Biochemist: The target is S-formylglutathione hydrolase.

Target sequence: MYSYITKELPEVMSNHFSTIIDASRCSIMGHSMGGHGALICALRNPDRFRSVSAFAPICAPSQCPWGEQAFNAYLGPDKDAWKAYDATELARTYSGPDLNILIDQGSDDKFLSSKQLLPQTLLEAAASNSKLKINYREHEGYDHSYFFVSTFIEDHIRLHSEALSH

Starting minibinder sequence: QHHEFLFSMLLVVWLFKGDDGNDLYFLTARFLHVEGTDPDAEVQTTFQVLIFDSLGAFRRGIKATVDQADADERAIEAAAAQ

A model of the two together, with the target as the first chain:
């Protein structure tokens, strides 16, 4: 699990964007690791995305056991190199256009309670940055599953379809 | 025991405005899931591109993609419980 997340996800994101991003209006969203991917892509590429949203995203992989092990293996032991792929760190220094982010989170998510997601670190970093506003919504009784994503996906569909149309 | 991020989804969505006023919506979807609980577990990734010619079809397409991910997750969990 760890090696795929840290070695292939950054490659996938890079290939994905270089192939498609310049052709159209676009928006991005993701769940879990893909939620982190959506966040870092929007934060690293100001002006490319009309909207961004996430479900239960990993928010600070440089500060959690999964992320520390993954980054050390993929990027090496230099923690300054990790900042370029950590949404919380990117949020501290984001200087692009004003960006509003929608994040949905289940309250019973085991990765939240085991401190693998760390959304509070992202929220605190964004709160200190006037360019970022995060609409963080916590849903009682929901977990990390695609059932949770399916339950709340309609607001994200609306957000992105509206952003793309205008 | 276990684990961890079994799966993830990334959706990148696009609108192309045609010269004749037609809208084309592209949905690119990348999925990752892990079959197993240890460091050696196999990781699978898939990539899809879907194209829609209306906002309604696009919205239904995103929902269907997420519903398929839900179904796939349940199947993986059922297999792991055996």
């Amino acid at each position: 699990m760890y090696s795929y997340i840290t070695k292939e996800l950054p490659e996938v994101m890079s290939n994905h964007f270089s192939t498609i991003i310049d052709a159209s209006r676009c928006s991005i969203m993701g769940h879990s690791m893909g939620g982190h991917g959506a966040l870092i892509c929007a934060l690293r590429n100001p002006d490319r995305f009309r909207s961004v949203s996430a479900f239960a995203p990993i928010c600070a992989p440089s500060q959690c056991p999964w992320g520390e092990q993954a980054f050390n293996a993929y990027l090496g032991p230099d923690k300054d190199a990790w900042k370029a792929y950590d949404a919380t760190e990117l949020a501290r220094t984001y200087s692009g256009p004003d960006l509003n982010i929608l994040i949905d989170q289940g309250s019973d998510d085991k990765f939240l309670s085991s401190k693998q997601l760390l959304p509070q670190t992202l929220l605190e970093a964004a709160a200190s940055n006037s360019k970022l506003k995060i609409n963080y919504r916590e849903h009682e009784g929901y977990d990390h599953s695609y059932f949770f994503v399916s339950t709340f996906i309609e607001d994200h569909i609306r957000l992105h379809s509206e952003a793309l149309s205008h | 025991q276990h684990h961890e991020f079994l799966f993830s989804m990334l959706l990148v969505v696009w609108l192309f405005k045609g010269d004749d006023g037609n809208d084309l919506y592209f949905l690119t979807a990348r999925f990752l899931h892990v079959e197993g609980t240890d460091p050696d577990a196999e990781v699978q990734t898939t990539f899809q591109v879907l194209i829609f010619d209306s906002l309604g079809a696009f919205r239904r397409g995103i929902k269907a993609t997420v519903d398929q991910a839900d179904a796939d997750e349940r199947a993986i969990e059922a297999a792991a419980a055996q």

Structural biologist: The structures and binding effects we discuss, however plausible, are computed and not measured.

Biochemist: In the first mutant, V13L, the original valine makes a backbone hydrogen bond with target S27 and touches target L164. Is the mutant predicted to retain less affinity than the starting design?

Structural biologist: No, it is predicted to hold more. Leucine keeps the backbone bond from the binder's first strand and lies against target S27 and H160, perhaps thanks to its longer reach. Elsewhere, binder F31 meets target Y146, while binder I62 leaves target M29 and I153. V13L is carried forward.

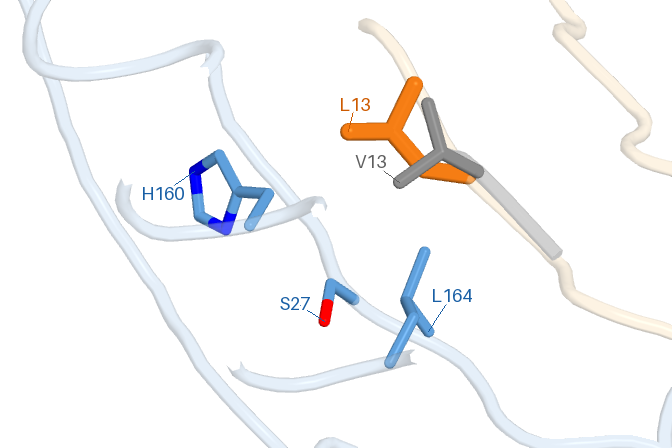
V13L beside target S27, H160 and L164, with the old side chain gray, the new one orange and target residues blue. Here and below, any dashes link polar atoms that lie close in one sampled model; some don't hold up in repeat predictions, and the text doesn't count them.

Biochemist: L32E replaces a second-strand leucine that rests against target M1. Would you expect it to destabilise the complex?

Structural biologist: No, the complex is likely stabilised, so L32E joins V13L. The glutamate only grazes M1. Binder V12 and F47 now reach target L9 and binder F26 meets target F17, although binder L6 loses target M33. The benefit may come from the surrounding sheet settling differently.

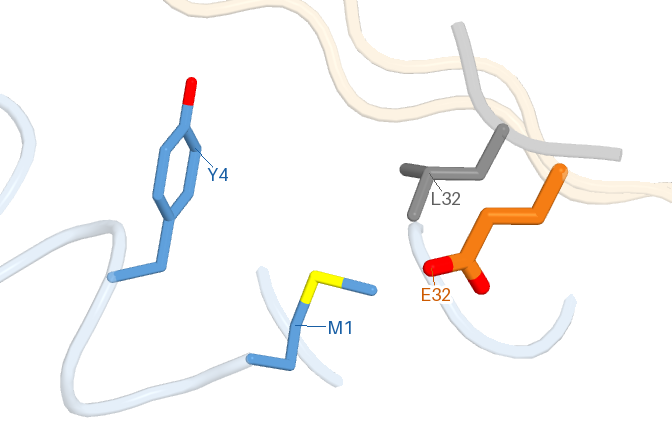
L32E with target M1 and Y4.

Biochemist: Consider L10M/D70E. Binder L10 sits among target M1, I5, I28, G34 and A38, and D70, on the binder's helix, contacts target Y146 and F147. Does the pair make a weaker binder in the predictions?

Structural biologist: Yes, binding is predicted to be weaker, and neither mutation is kept. Methionine retains target I5 and I28 and adds G37, but gives up the rest. Glutamate keeps the aromatic contacts and hydrogen-bonds to target S150, while binder K63 loses its bond to that serine. Binder S8 and F31 also lose their links to target Y146. A poorer fit for methionine or competition for the serine could be responsible, but this mutant cannot separate them.

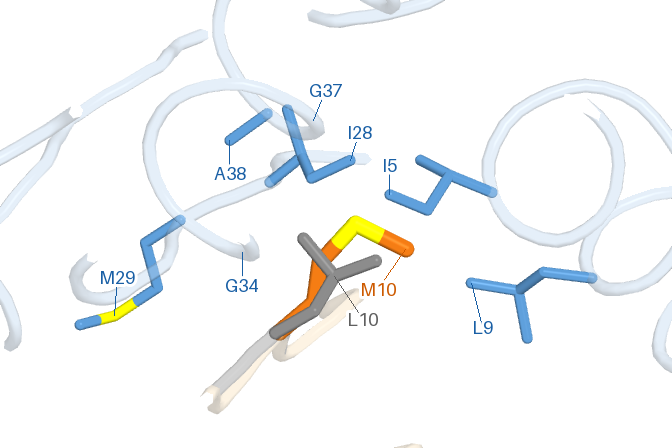
L10M among target I5, I28, G34, G37 and A38.

Biochemist: K63S shortens a helix lysine that hydrogen-bonds to target S150 and leans on target I153. Would you label its predicted effect on binding a gain, a loss or neutral?

Structural biologist: A large predicted loss, so lysine stays. Serine makes no lasting target contact, and the binder shifts. Its first strand picks up contacts with target C26, I28 and G37, but loses packing against target H31 and H160, along with binder S8's backbone bond to target Y146. Lysine's length and polar tip probably help hold the helix in place.

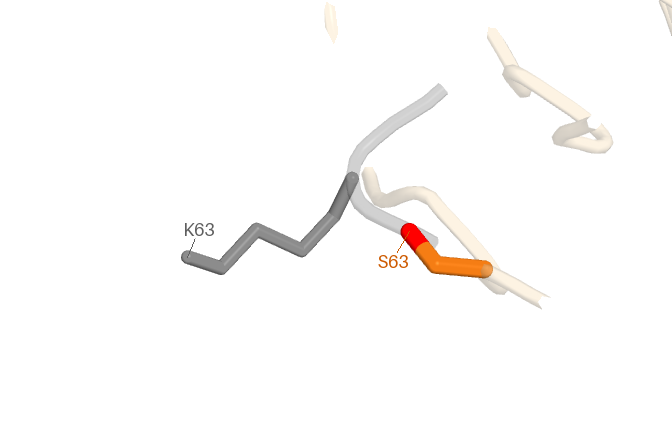
K63S, with the old binder laid onto the new pose and no target residue near enough to draw.

Biochemist: E4Q neutralises a loop glutamate that forms a salt bridge with target K110. What is the expected binding outcome relative to the best design so far?

Structural biologist: Likely comparable, and the mutation is not adopted. Glutamine has no persistent partner, while binder L6 regains target M33. The salt bridge may be worth little, as is common for ion pairs on flexible loops.

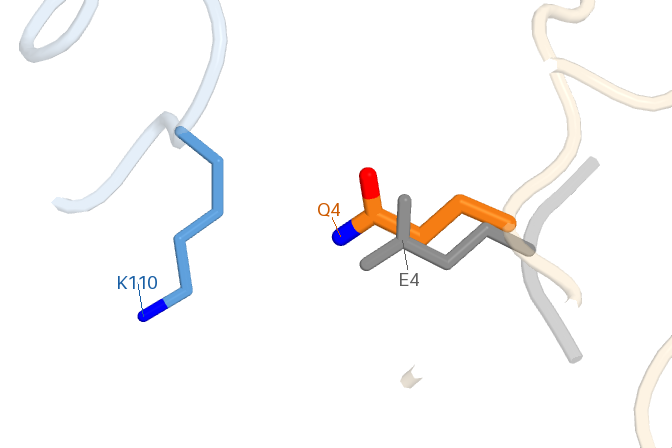
E4Q with target K110.

Biochemist: W14R/L15K changes neighbours on the first strand. The tryptophan touches target L9, M13 and C26, while the leucine pairs its backbone with target R25 and contacts both R25 and L164 of the target. Does this mutant retain less predicted affinity?

Structural biologist: No, it is predicted to retain about the same, and is set aside. Arginine keeps only C26. Lysine lets go of R25 but still touches L164 and hydrogen-bonds to its backbone. Binder T28 meets target H16 as some other first-strand contacts disappear, so gains and losses may cancel.

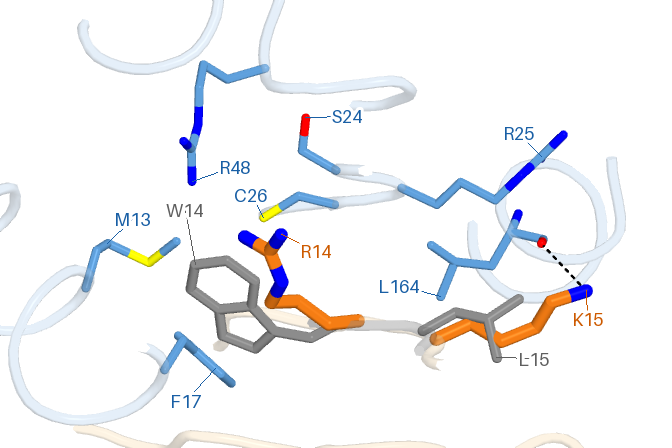
W14R/L15K with target M13, F17, R25, C26 and L164.

Biochemist: In F26R/G36L, the second-strand phenylalanine lies against target M13 and F17, and the loop glycine has no regular target contact. Would you expect the pair to destabilise the complex?

Structural biologist: No, the complex is likely stabilised, and both mutations are carried forward. Leucine reaches target F111, whereas arginine has no settled partner. Binder F16, K17 and F47 lose contact with target I20, R25 and Y4, respectively. Covering an aromatic ring with leucine is a plausible benefit, but neither mutation appears alone, so neither can take the credit.

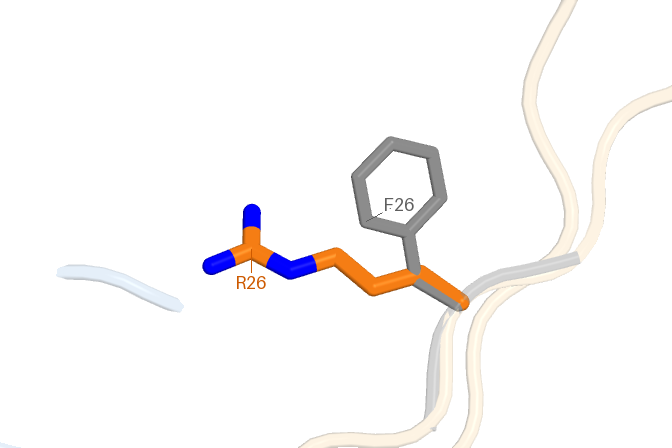
F26R, with the old binder laid onto the new pose and no target residue within drawing range.

Biochemist: E32D shortens a binder glutamate that now has no consistent contact with the target. Is that a predicted gain, loss or neutral change?

Structural biologist: Neutral in the predictions, so glutamate remains. Aspartate touches target Y4 to no evident advantage. Either acid seems to serve, which suggests that exact reach matters little here.

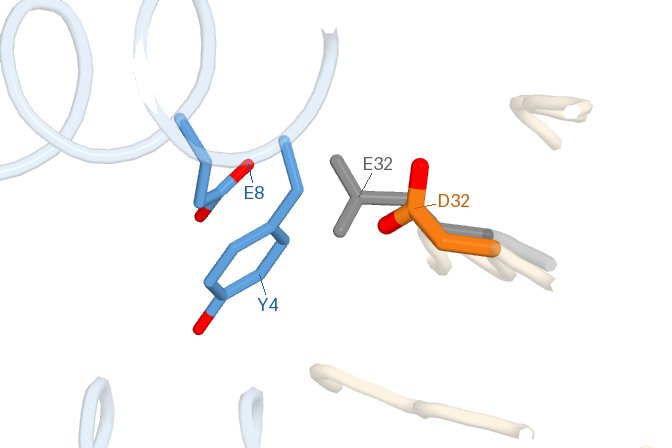
E32D with target Y4 and E8.

Biochemist: W14Y exchanges aromatic rings where the binder's tryptophan currently contacts target C26. Does it weaken the modelled binding?

Structural biologist: No, modelled binding is essentially unchanged, and tryptophan stays. Tyrosine touches target C26 and I20, and binder K63 gains a bond to the backbone of target S150. Since the arginine-containing mutant is tolerated too, this position probably does not need a particular ring.

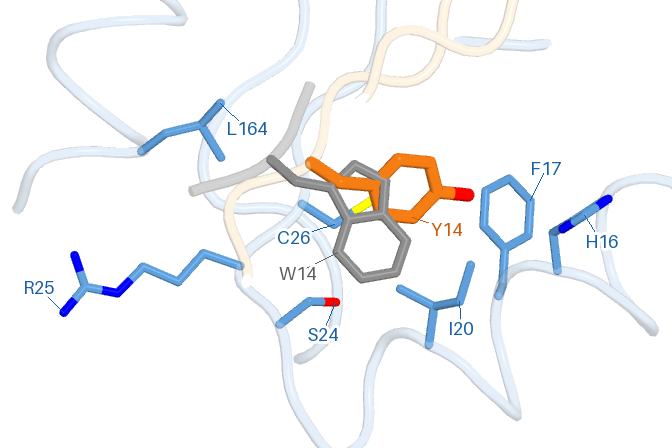
W14Y with target H16, F17, I20 and C26.

Biochemist: T45H replaces a third-strand threonine that has no stable target contact. How is binding expected to compare with the best design so far?

Structural biologist: Likely much the same, so it is not retained. Histidine does not engage the target either, which may explain the indifference. Binder L10 meets target V12 and binder E32 meets target Y4, while binder S8 loses its hydrogen bond to the backbone of target H31.

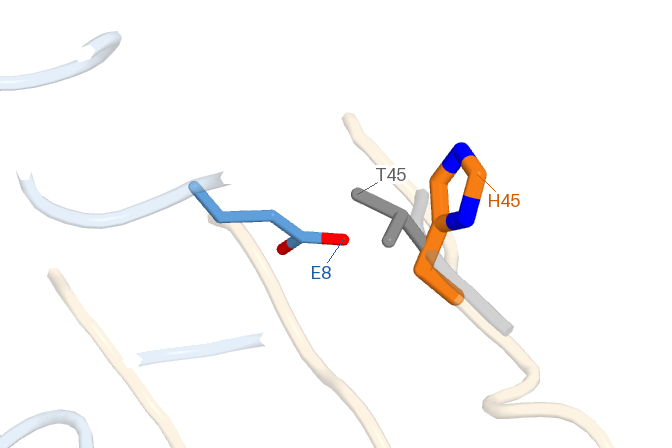
T45H with target E8.

Biochemist: R59E reverses a charge on the helix, where arginine contacts target I157 and S161 and hydrogen-bonds to that serine. Does the mutant retain less computed affinity?

Structural biologist: No, its computed affinity is about the same, and arginine is kept. Glutamate reproduces those contacts, while binder L36 adds target M1 and binder K63 bonds to the backbone of target S150. A serine hydroxyl can donate or accept a hydrogen bond, which may be why either charge works.

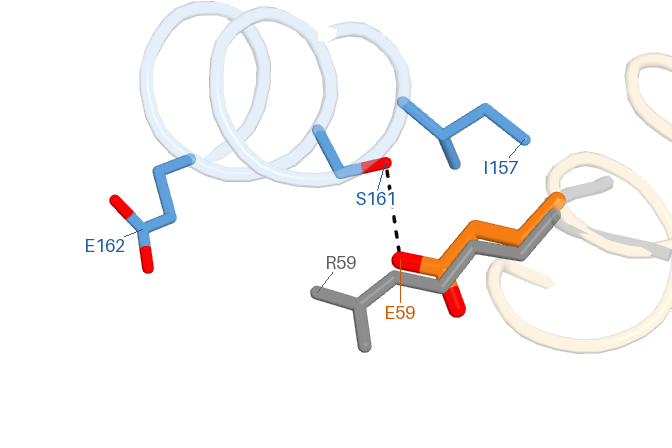
R59E with target I157, S161 and E162.

Biochemist: W14E/F47R replaces the tryptophan beside target C26 and a third-strand phenylalanine that now lacks a steady partner. Would you expect a less stable complex?

Structural biologist: No, stability likely stays about the same, and neither is adopted. Glutamate still touches C26, and arginine forms a salt bridge with target E11. Binder L6 reaches target M1, and binder K63 again bonds to the backbone of target S150. The new ion pair may only repay the cost of shedding water, though opposing effects of the mutations are also possible.

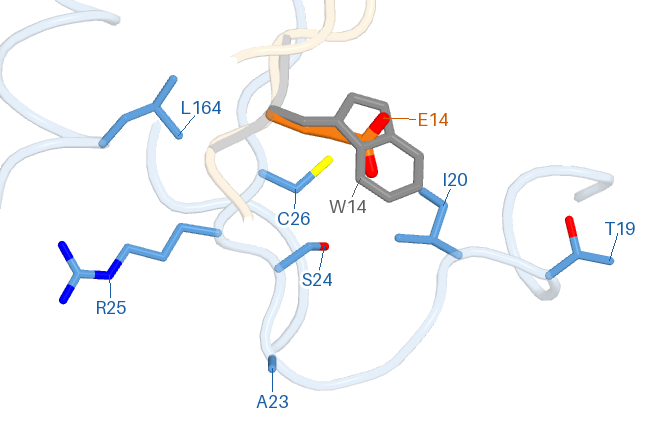
W14E with target I20, S24, R25 and C26.

Biochemist: F31L removes a second-strand ring that rests on target Y146. Is the predicted label gain, loss or neutral?

Structural biologist: Neutral, as modelled, so phenylalanine remains. Leucine scarcely reaches Y146, binder M9 loses its packing against target H31, and binder L36 gains target M1. The contact between the rings appears dispensable, perhaps because other binder residues still surround the tyrosine.

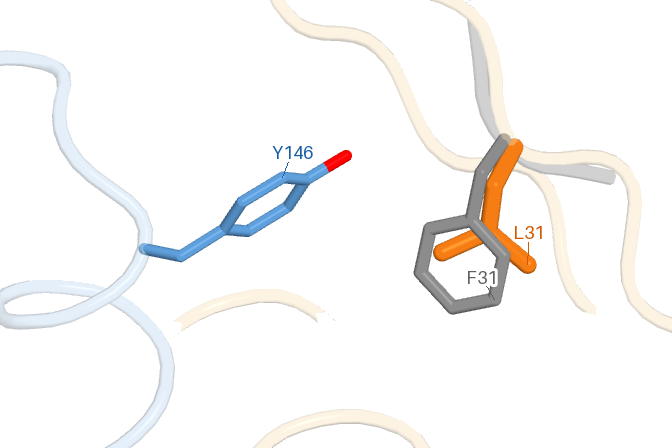
F31L with target Y146.

Biochemist: M9E puts an acid in the first strand. The methionine nestles against target H31 and Y146, and its backbone hydrogen-bonds to both. Does this make a weaker predicted binder?

Structural biologist: Yes, it is predicted to be weaker, so methionine stays. Glutamate preserves the backbone bonds, still touches Y146 and even adds a hydrogen bond to it, but no longer lies against H31. That bond probably cannot pay for losing nonpolar contact and partly burying a charge.

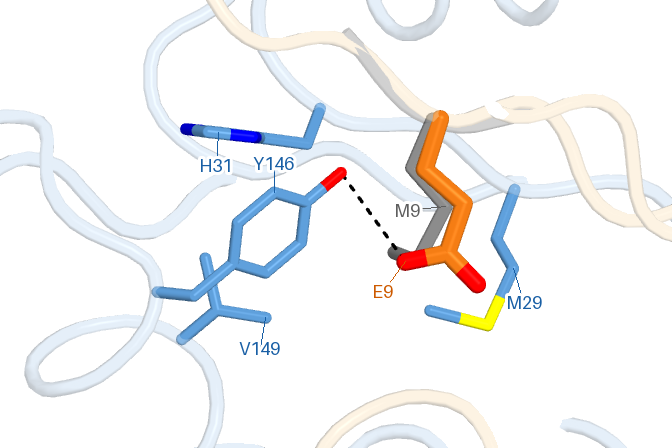
M9E among target M29, H31, Y146 and V149.

Biochemist: R30M replaces a second-strand arginine that is salt-bridged to target E8. What binding outcome do you expect against the best design so far?

Structural biologist: Likely comparable, and it is not carried forward. Methionine gives up the bridge and only brushes target Y4. This ion pair, too, seems to contribute little overall.

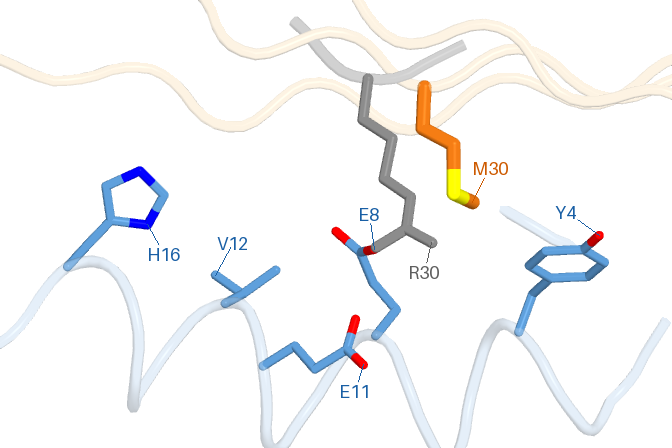
R30M with target Y4, E8 and E11.

Biochemist: E73Q neutralises a helix glutamate that touches target S145 and Y146 and hydrogen-bonds to the tyrosine's backbone. Is it predicted to retain less affinity?

Structural biologist: No, predicted affinity is about the same, and glutamate stays. Glutamine makes the same contacts, and the backbone of binder F7 gains a bond to target H31. Shape and hydrogen bonding probably matter more here than charge.

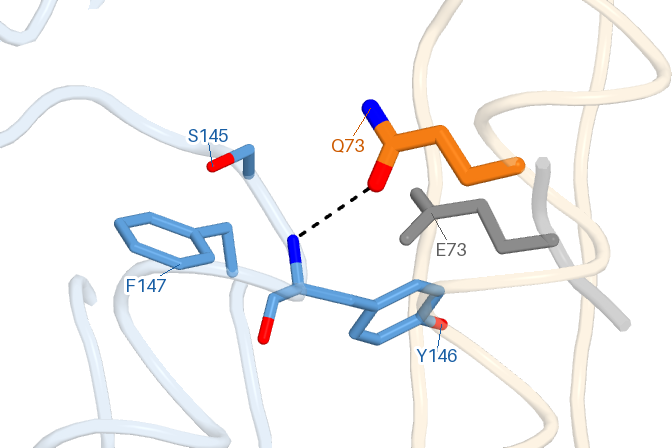
E73Q with target S145, Y146 and F147.

Biochemist: Which design comes out best overall?

Structural biologist: The one carrying V13L/F26R/L32E/G36L. It is predicted to bind far better than the starting design, and its interface is modelled with confidence.

Its sequence: QHHEFLFSMLLVLWLFKGDDGNDLYRLTARFEHVELTDPDAEVQTTFQVLIFDSLGAFRRGIKATVDQADADERAIEAAAAQ

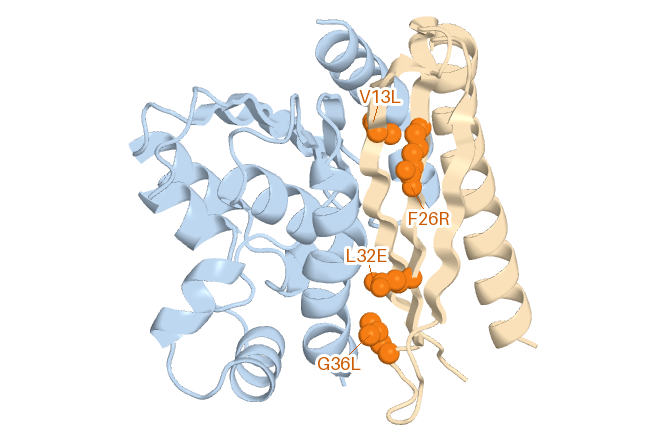
The whole final complex, with the target pale blue, the binder pale orange and side chains that differ from the start as orange spheres.

Biochemist: What does this target want from a binder?

Structural biologist: The predictions favor a strand and a helix working together. Binder positions 9, 11, 13 and 15 pair their backbones with target H31, M29, S27 and R25, respectively. Nonpolar side chains suit the middle of that strand: methionine at 9 against target H31 and Y146, leucine at 10 against target I28, G34 and A38, and leucine over valine at 13, reaching target H160.

On the helix, they favor lysine at 63, spanning to target S150 and I153, with binder V66, D67, A69, D70 and E73 covering the target surface from S145 to I153. Long polar side chains serve at binder 59 and 73 without needing a particular charge. An acid is preferred to leucine at binder 32, and arginine at 26 is favored together with leucine at 36, the latter against target F111. Binder positions 4, 14, 30, 31 and 45 tolerate the replacements tried, and salt bridges seem to add little.

The predictions argue against an acid at binder 9, against L10M/D70E as a pair and, above all, against shortening binder K63 to serine.